# Minibinder mutants against a Niveibacterium PqqD family protein

Target, the PqqD family protein of the HPr-rel-A system from Niveibacterium: MTDARWICREWPDGSVYYDRLTGTTHGLSALAAEVLALPLGSRYDPDSASDAIAARLSLALTPEITAAVGQALDQLKRIELI

Starting minibinder, 70 residues: SPPLSPDEMTDKFLELLKKVKSPEEAQRAFLRVMAESNQTVFSFFAAGVEKKGGDVEKFEAMQAMIIAYN

Folding the sequences together gives this model.
Amino acid sequence: MTDARWICREWPDGSVYYDRLTGTTHGLSALAAEVLALPLGSRYDPDSASDAIAARLSLALTPEITAAVGQALDQLKRIELI
Amino acid sequence: SPPLSPDEMTDKFLELLKKVKSPEEAQRAFLRVMAESNQTVFSFFAAGVEKKGGDVEKFEAMQAMIIAYN
């Protein structure tokens, strides 16, 4: 059996992911963890992801939310979690 | 006061790492530093800890705890 690339531990204030491929430990904010949990259809672009996050959290969509979600998507892609 | 810079995040994490008493506390220190910086992702690895003079053994104990979690 091959172990999964990513190992996760969750805490109320965020999540920690260990990358078996590189040996790197990544900390994710609560927002980054919510973005990661979105369905693939919602993660294709920042506007779709922002709509989904605002809906999930029952918040009005603001420029601040959109910017934070876009940053989370970029960072998650950079570390290859998505 | 302004959020921590990347260098300040590193320094603070390595300082806290020396004081923690368990791998669980090390993990919480990692997340705490990230929260104070407003970062969405914060990444570290053992060679980086070593080069900065941090406590590699405590960092690796944290990683081992994460790996053992299933």

The site centres on the target's strands. Binder residues 40 to 44 run alongside target Thr25 to Ser29, joined by backbone hydrogen bonds. Binder helix 2 lies over target Trp11, Val16 and Gly27, and helix 4 meets target Ile7 and Tyr18. To one side, a target helix presents Gln71, Ala72, Gln75 and Ile79.

Every structure and binding effect described here is a computer prediction, with nothing measured. Each mutant is made from the current lead and compared with it, beginning with the starting design.

## p.Phe30Gln/p.Phe44Ile

This pair is predicted to destabilize the complex severely. In the lead, binder Phe30 rests on target Thr25, His26 and Gly27, while binder Phe44 shares a backbone hydrogen bond with Thr25. The mutant cannot be placed reliably on the target. Losing aromatic bulk around the paired strands is a plausible cause, but the two effects cannot be separated.

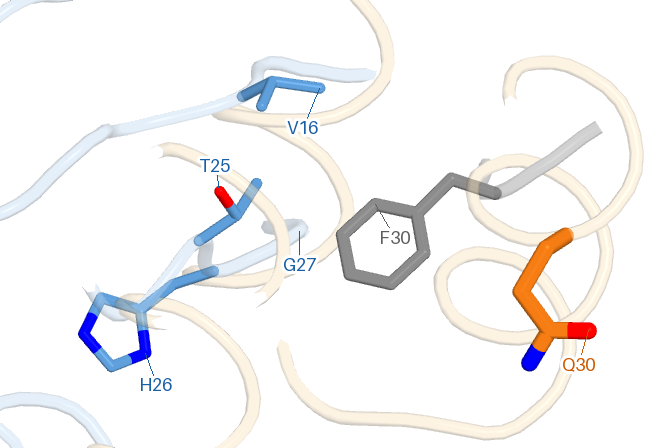
Binder p.Phe30Gln overlaid on the lead's pose, with the old side chain gray, the new one orange, and target Val16, Thr25, His26 and Gly27 blue. Each close-up shows one of several predicted models, with close polar atoms joined by dashes; only those that persist from model to model count as bonds in the text.

## p.Val41Leu

The mutant scores far below the current lead. Binder Val41, in strand 1, fits against Gln75 and Ile79 of the target helix, and with leucine no dependable binding mode emerges. Leucine is also hydrophobic, but it is longer and lacks the β-branching that favors strands, so shape may matter here.

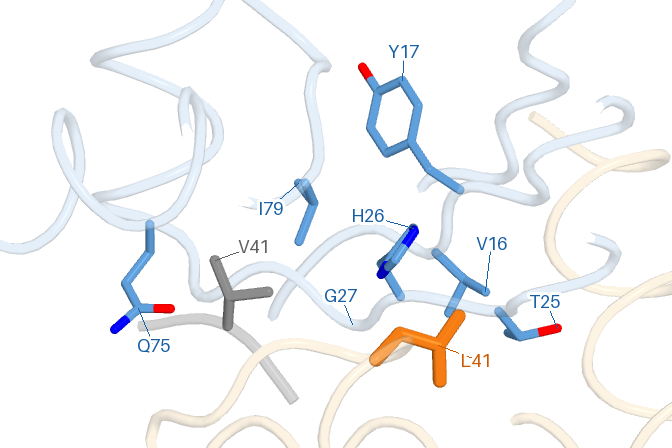
Binder p.Val41Leu superposed on the lead's pose, near target His26, Gln75 and Ile79.

## p.Leu31Pro/p.Val41Glu

With these two mutations, the modelled interaction gets much weaker. The lead's Leu31 contacts target Trp11, Gly14 and Val16, but the mutant's position is uncertain. Either change could be responsible: proline tends to disrupt a helix, and glutamate brings a charge to a position beside the nonpolar target Ile79.

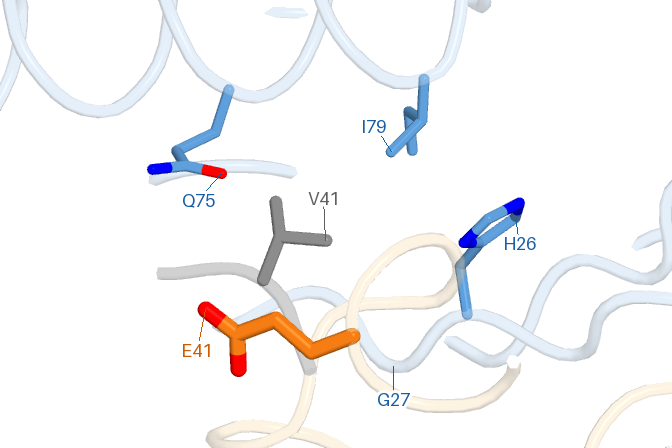
Binder p.Val41Glu placed on the lead's pose, with target His26, Gly27, Gln75 and Ile79.

## p.Phe30Thr

This mutant is expected to be a much weaker binder. It yields no trustworthy complex, and shows that replacing binder Phe30 is enough by itself to cause a large predicted loss. Threonine is probably too small to cover target Thr25 to Gly27 as the ring does, and it is also less suited to a helix.

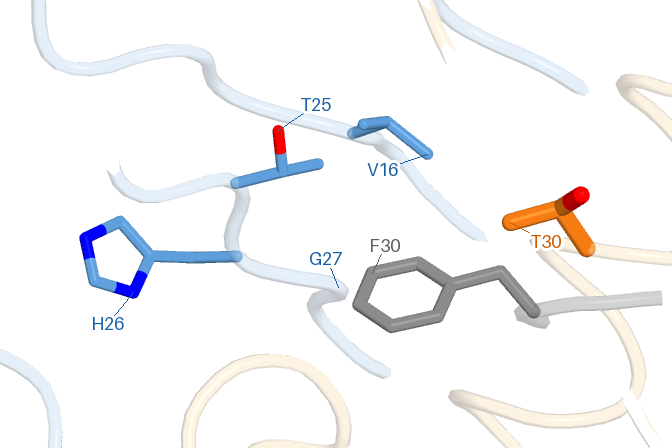
Binder p.Phe30Thr overlaid on the lead's pose, facing target Val16 and Thr25 to Gly27.

## p.Phe30Ser

Serine at this position scores far below the lead, again without a reliable placement. Target Gly27 has no side chain, which leaves a flat stretch of backbone that a broad ring can lie against. A short polar residue on the binder presumably leaves it uncovered.

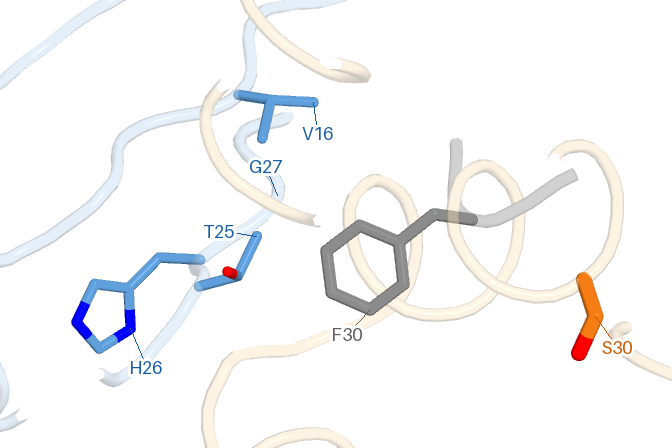
Binder p.Phe30Ser superposed on the lead's pose, beside target Val16, Thr25, His26 and Gly27.

## p.Phe45Ser

The mutation is predicted to stabilize the complex greatly. Binder Phe45, in the loop after strand 1, leans on target Thr24, whereas serine only grazes Gly23 and Thr24. Less contact does not explain the gain, though a small polar residue may let the loop settle with less strain. This mutant becomes the current lead, and Ser45 is carried forward.

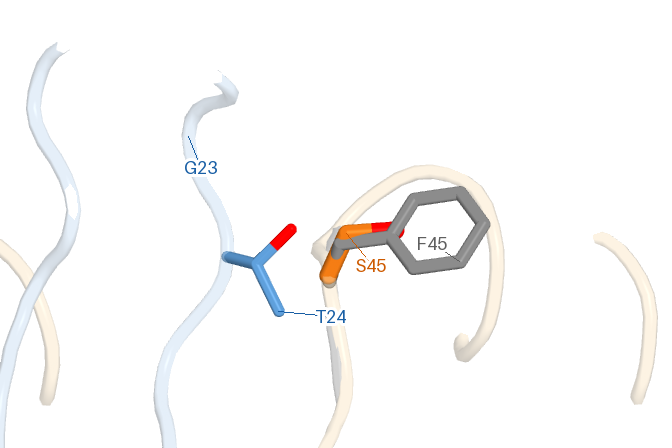
Binder p.Phe45Ser next to target Gly23 and Thr24.

## p.Val41Ser

Relative to the new lead, the modelled interaction becomes far weaker. Binder Ser41 hydrogen-bonds to target Gln75 but gives up valine's packing against Gln75 and Ile79. Further hydrogen bonds appear from binder Gln39 to target Gln71 and from the binder Thr40 backbone to target Ser29. They apparently cannot replace the nonpolar contact, perhaps because polar groups must give up bonds to water in order to pair.

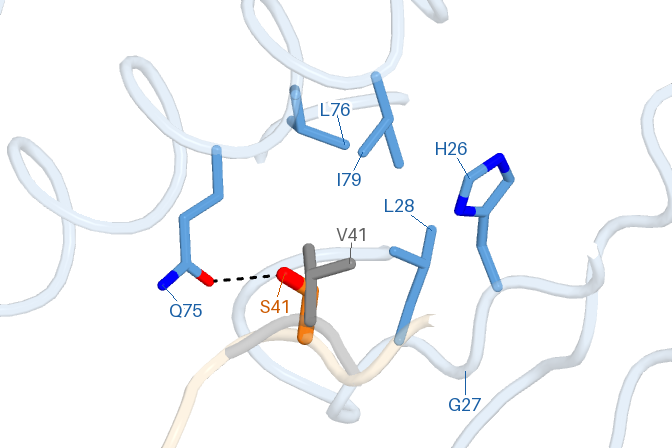
Binder p.Val41Ser among target His26 to Leu28, Gln75, Leu76 and Ile79.

## p.Phe30Ser in the Ser45 background

Made in the current lead, this mutation is predicted to be strongly destabilizing. This time the contacts can be read: binder Ser30 only brushes target Val16, and the ring's coverage of Thr25 to Gly27 is gone. Target Thr25 loses binder Met62 and gains binder Phe44, while binder Gln39 bonds to target Gln71. A large loss in both backgrounds supports a need for bulk at position 30.

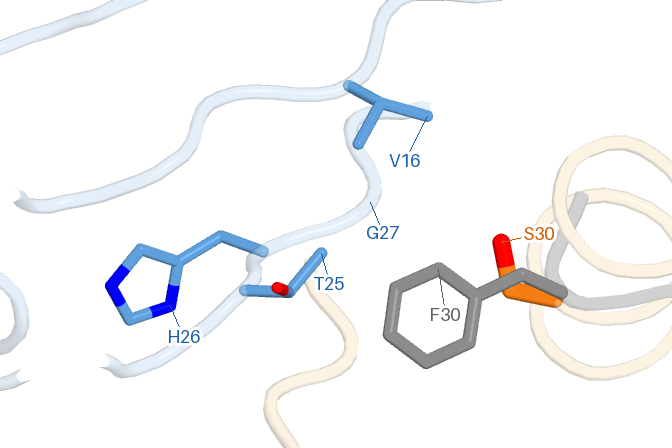
Binder p.Phe30Ser opposite target Val16 and Thr25 to Gly27.

## p.Phe42Thr

The mutant scores about level with the lead and is not kept. Binder residue 42 holds target Gly27 through a backbone hydrogen bond, which threonine preserves. Nearby contacts shift in both directions: for example, binder Met34 gains target Trp11, while binder Gln27 and Leu31 lose target Val16. The ring at position 42 seems dispensable.

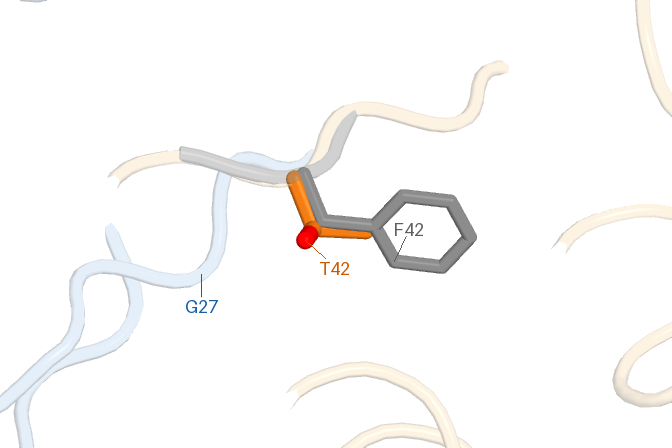
Binder p.Phe42Thr across from target Gly27.

## p.Phe42Leu

Leucine here is expected to give a weaker binder. The backbone bond to target Gly27 persists, while binder Leu31 leaves target Val16 and binder Met62 leaves target Thr25. Both losses also occur with threonine, so they do not explain the difference. One possibility is that phenylalanine and threonine support a strand better than leucine does.

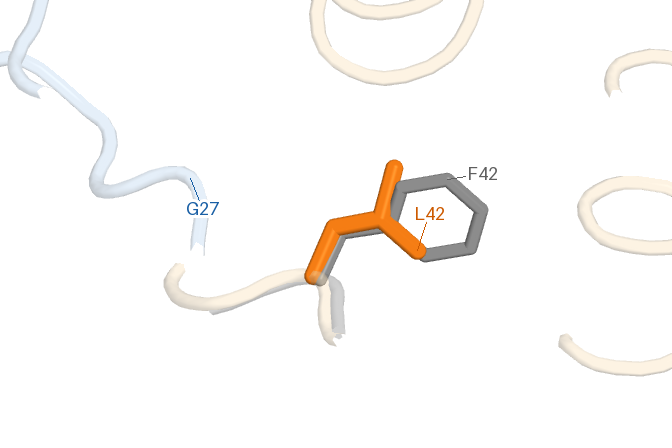
Binder p.Phe42Leu with target Gly27.

## p.Gln63His

The modelled interaction weakens sharply. Binder Gln63, in helix 4, lies against target Tyr18 and hydrogen-bonds to Thr25 and the Gly23 backbone. Histidine keeps the first two contacts but loses the bond to Gly23. Despite some new contacts elsewhere, packing on target Val16 and Thr25 also thins. The rigid ring may fit poorly where a flexible chain can adapt, although the contacts alone do not account for so large a drop.

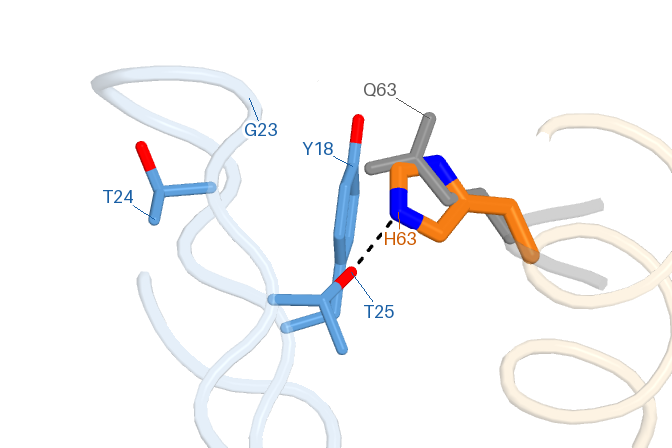
Binder p.Gln63His near target Tyr18 and Gly23 to Thr25.

## p.Met34Val/p.Thr40Pro

Together these score above the current lead. Binder Val34, in helix 2, retains methionine's contacts with target Gly27 and Ser29 but not Leu28. In the binder loop, Pro40 keeps the backbone bond to target Ser29 and widens the packing from Ala72 alone to Gln71, Ala72 and Gln75. Proline may also stiffen the approach to strand 1, but neither mutation is tested alone. Both pass into the new lead.

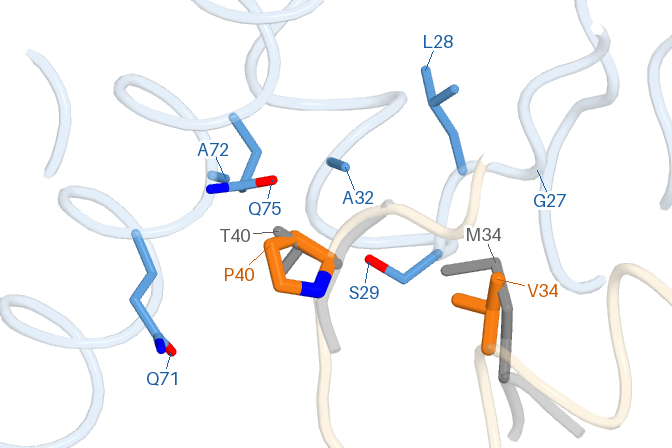
Binder p.Met34Val/p.Thr40Pro with target Gly27 to Ser29, Gln71, Ala72 and Gln75.

## p.Ile66Met

This mutant is expected to be a stronger binder. In the current lead, Ile66 of helix 4 reaches only target Ile7, whereas methionine spans Ile7, Val16 and Tyr18. Its longer, flexible chain probably fills this hydrophobic patch more completely. Binder Glu24 also gains a salt bridge with target Arg9, while binder Tyr69 leaves Arg9 and binder Gln63 loses both hydrogen bonds, which suggests those bonds are not essential. Met66 is carried forward.

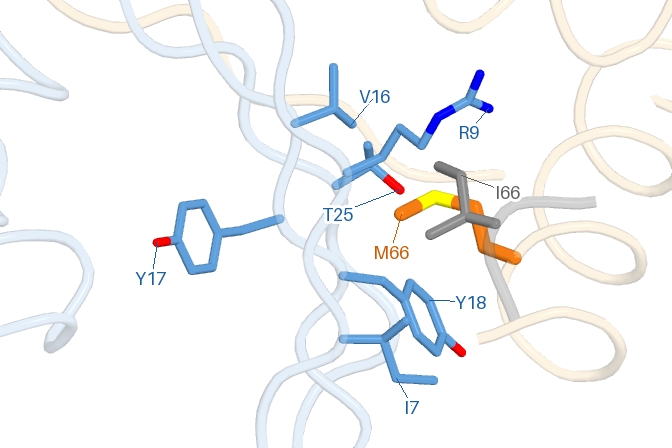
Binder p.Ile66Met beside target Ile7, Arg9, Val16 and Tyr18.

## p.Met62Arg/p.Ile67Leu

A large destabilization is predicted for these helix 4 mutations. Binder Met62 sits on target Thr25, but arginine finds no lasting partner. Binder Leu67 keeps target Tyr18 and adds Ile7, as binder Met66 loses both, and binder Ser43 stops packing against target His26. The cost could come from the new charge, from leucine displacing Met66, or from both.

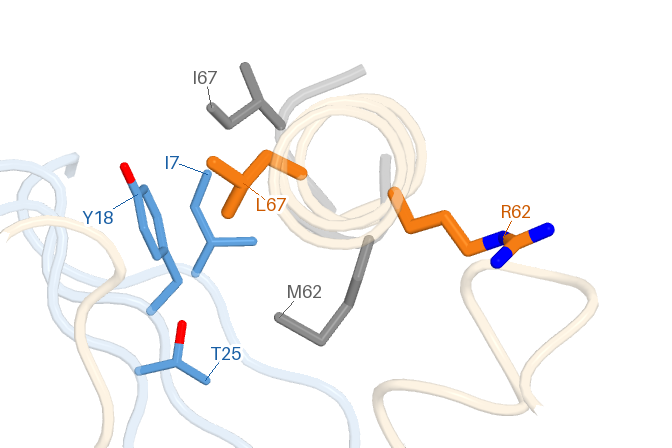
Binder p.Met62Arg/p.Ile67Leu with target Ile7, Tyr18 and Thr25.

## p.Arg28Met/p.Gln63Ile

The modelled interaction is essentially unchanged, and the lead stays. Binder Met28 still touches target Trp11 but cannot form arginine's salt bridge with Asp13. Binder Ile63 meets target Tyr18 as glutamine does. The bridge from binder Glu24 to target Arg9 also disappears, while binder Gln27 gains packing on target Arg9 and Val16 and a hydrogen bond to Trp11. Either the salt bridges contribute little or other changes offset their loss.

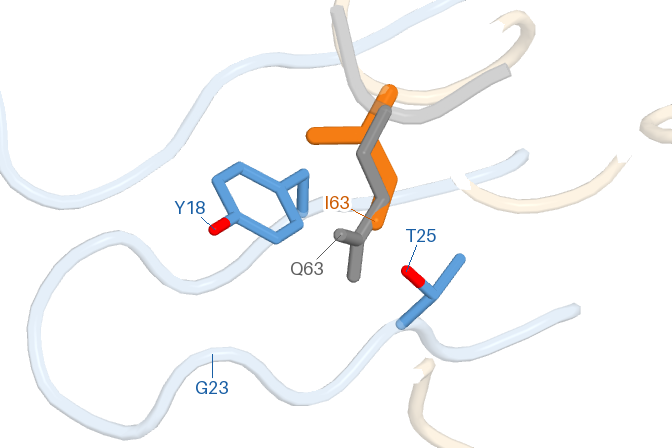
Binder p.Gln63Ile near target Tyr18, Gly23 and Thr25.

## p.Leu31Tyr

Tyrosine scores far below the current lead. Binder Leu31 nestles among target Trp11, Gly14, Ser15 and Val16. The larger side chain keeps Trp11 and Gly14 and hydrogen-bonds to the Asp13 backbone, but leaves Ser15 and Val16. Both salt bridges and the contact between binder Met66 and target Ile7 are lost, although binder Gln63 recovers its hydrogen bonds. The ring is probably too large for this hollow and disturbs the surrounding fit.

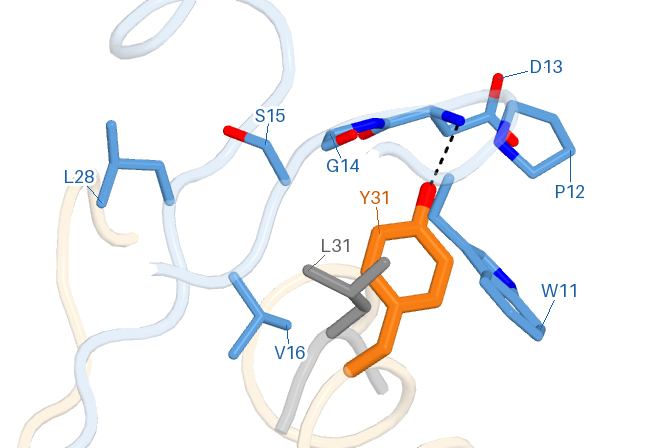
Binder p.Leu31Tyr against target Trp11 to Val16.

## p.Pro40Ser

This mutant is expected to bind about as well as the lead, so proline stays. Binder Ser40 preserves the backbone bond to target Ser29 and the packing on Gln71, Ala72 and Gln75, and adds hydrogen bonds to those three residues. Elsewhere, target Trp11 gains contacts, but binder Val34 leaves target Gly27 and binder Glu24 loses its salt bridge. Serine's polar bonds may roughly balance proline's rigidity.

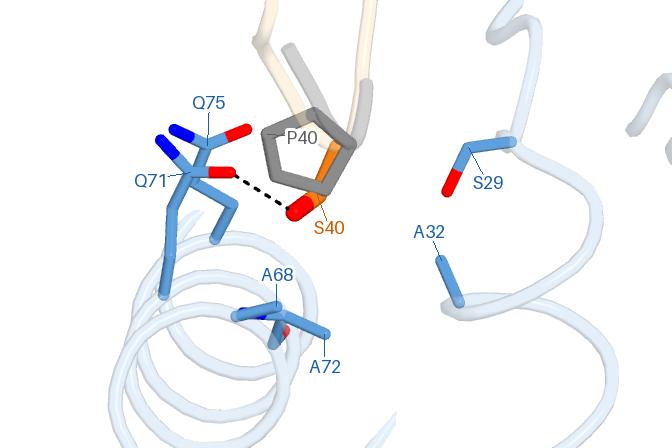
Binder p.Pro40Ser with target Ser29, Gln71, Ala72 and Gln75.

## p.Met34Val/p.Thr40Pro/p.Phe45Ser/p.Ile66Met

The best design in the series carries these four mutations. It scores far above the starting design, and its interface is modelled with confidence.

Final sequence: SPPLSPDEMTDKFLELLKKVKSPEEAQRAFLRVVAESNQPVFSFSAAGVEKKGGDVEKFEAMQAMMIAYN

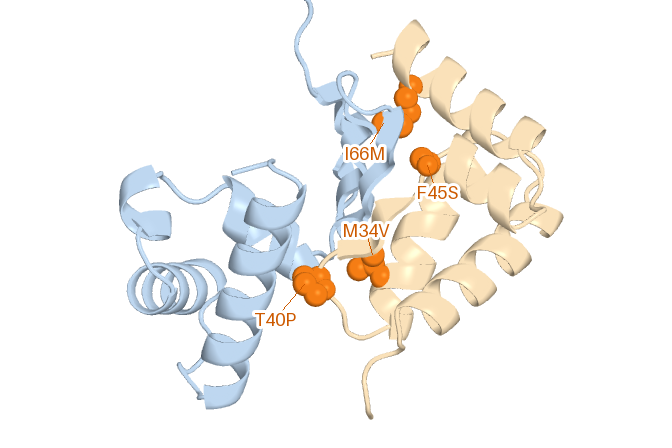
The final complex, with the target pale blue, the binder pale orange, and the side chains that differ from the start as orange spheres.

## What this target wants from a binder

The predictions favor a binder whose residues 40, 42 and 44 pair through their backbones with target Ser29, Gly27 and Thr25, surrounded by closely fitted hydrophobic side chains. These are an aromatic ring at binder position 30 over target Thr25 and Gly27, leucine at 31 between target Trp11 and Val16, and valine at 41 against target Gln75 and Ile79. On binder helix 4, methionine is preferred to isoleucine at 66, where it reaches target Ile7, Val16 and Tyr18. In the binder loops, serine is strongly preferred to phenylalanine at 45, and proline or serine suits 40 when valine occupies 34.

The models tolerate threonine at binder position 42, and methionine at 28 together with isoleucine at 63. They disfavor small polar residues at 30, tyrosine at 31, leucine or serine at 41, leucine at 42 and histidine at 63, as well as the pairs p.Phe30Gln/p.Phe44Ile, p.Leu31Pro/p.Val41Glu and p.Met62Arg/p.Ile67Leu. Added hydrogen bonds do not rescue predicted binding when the packing at 30, 31 or 41 is lost.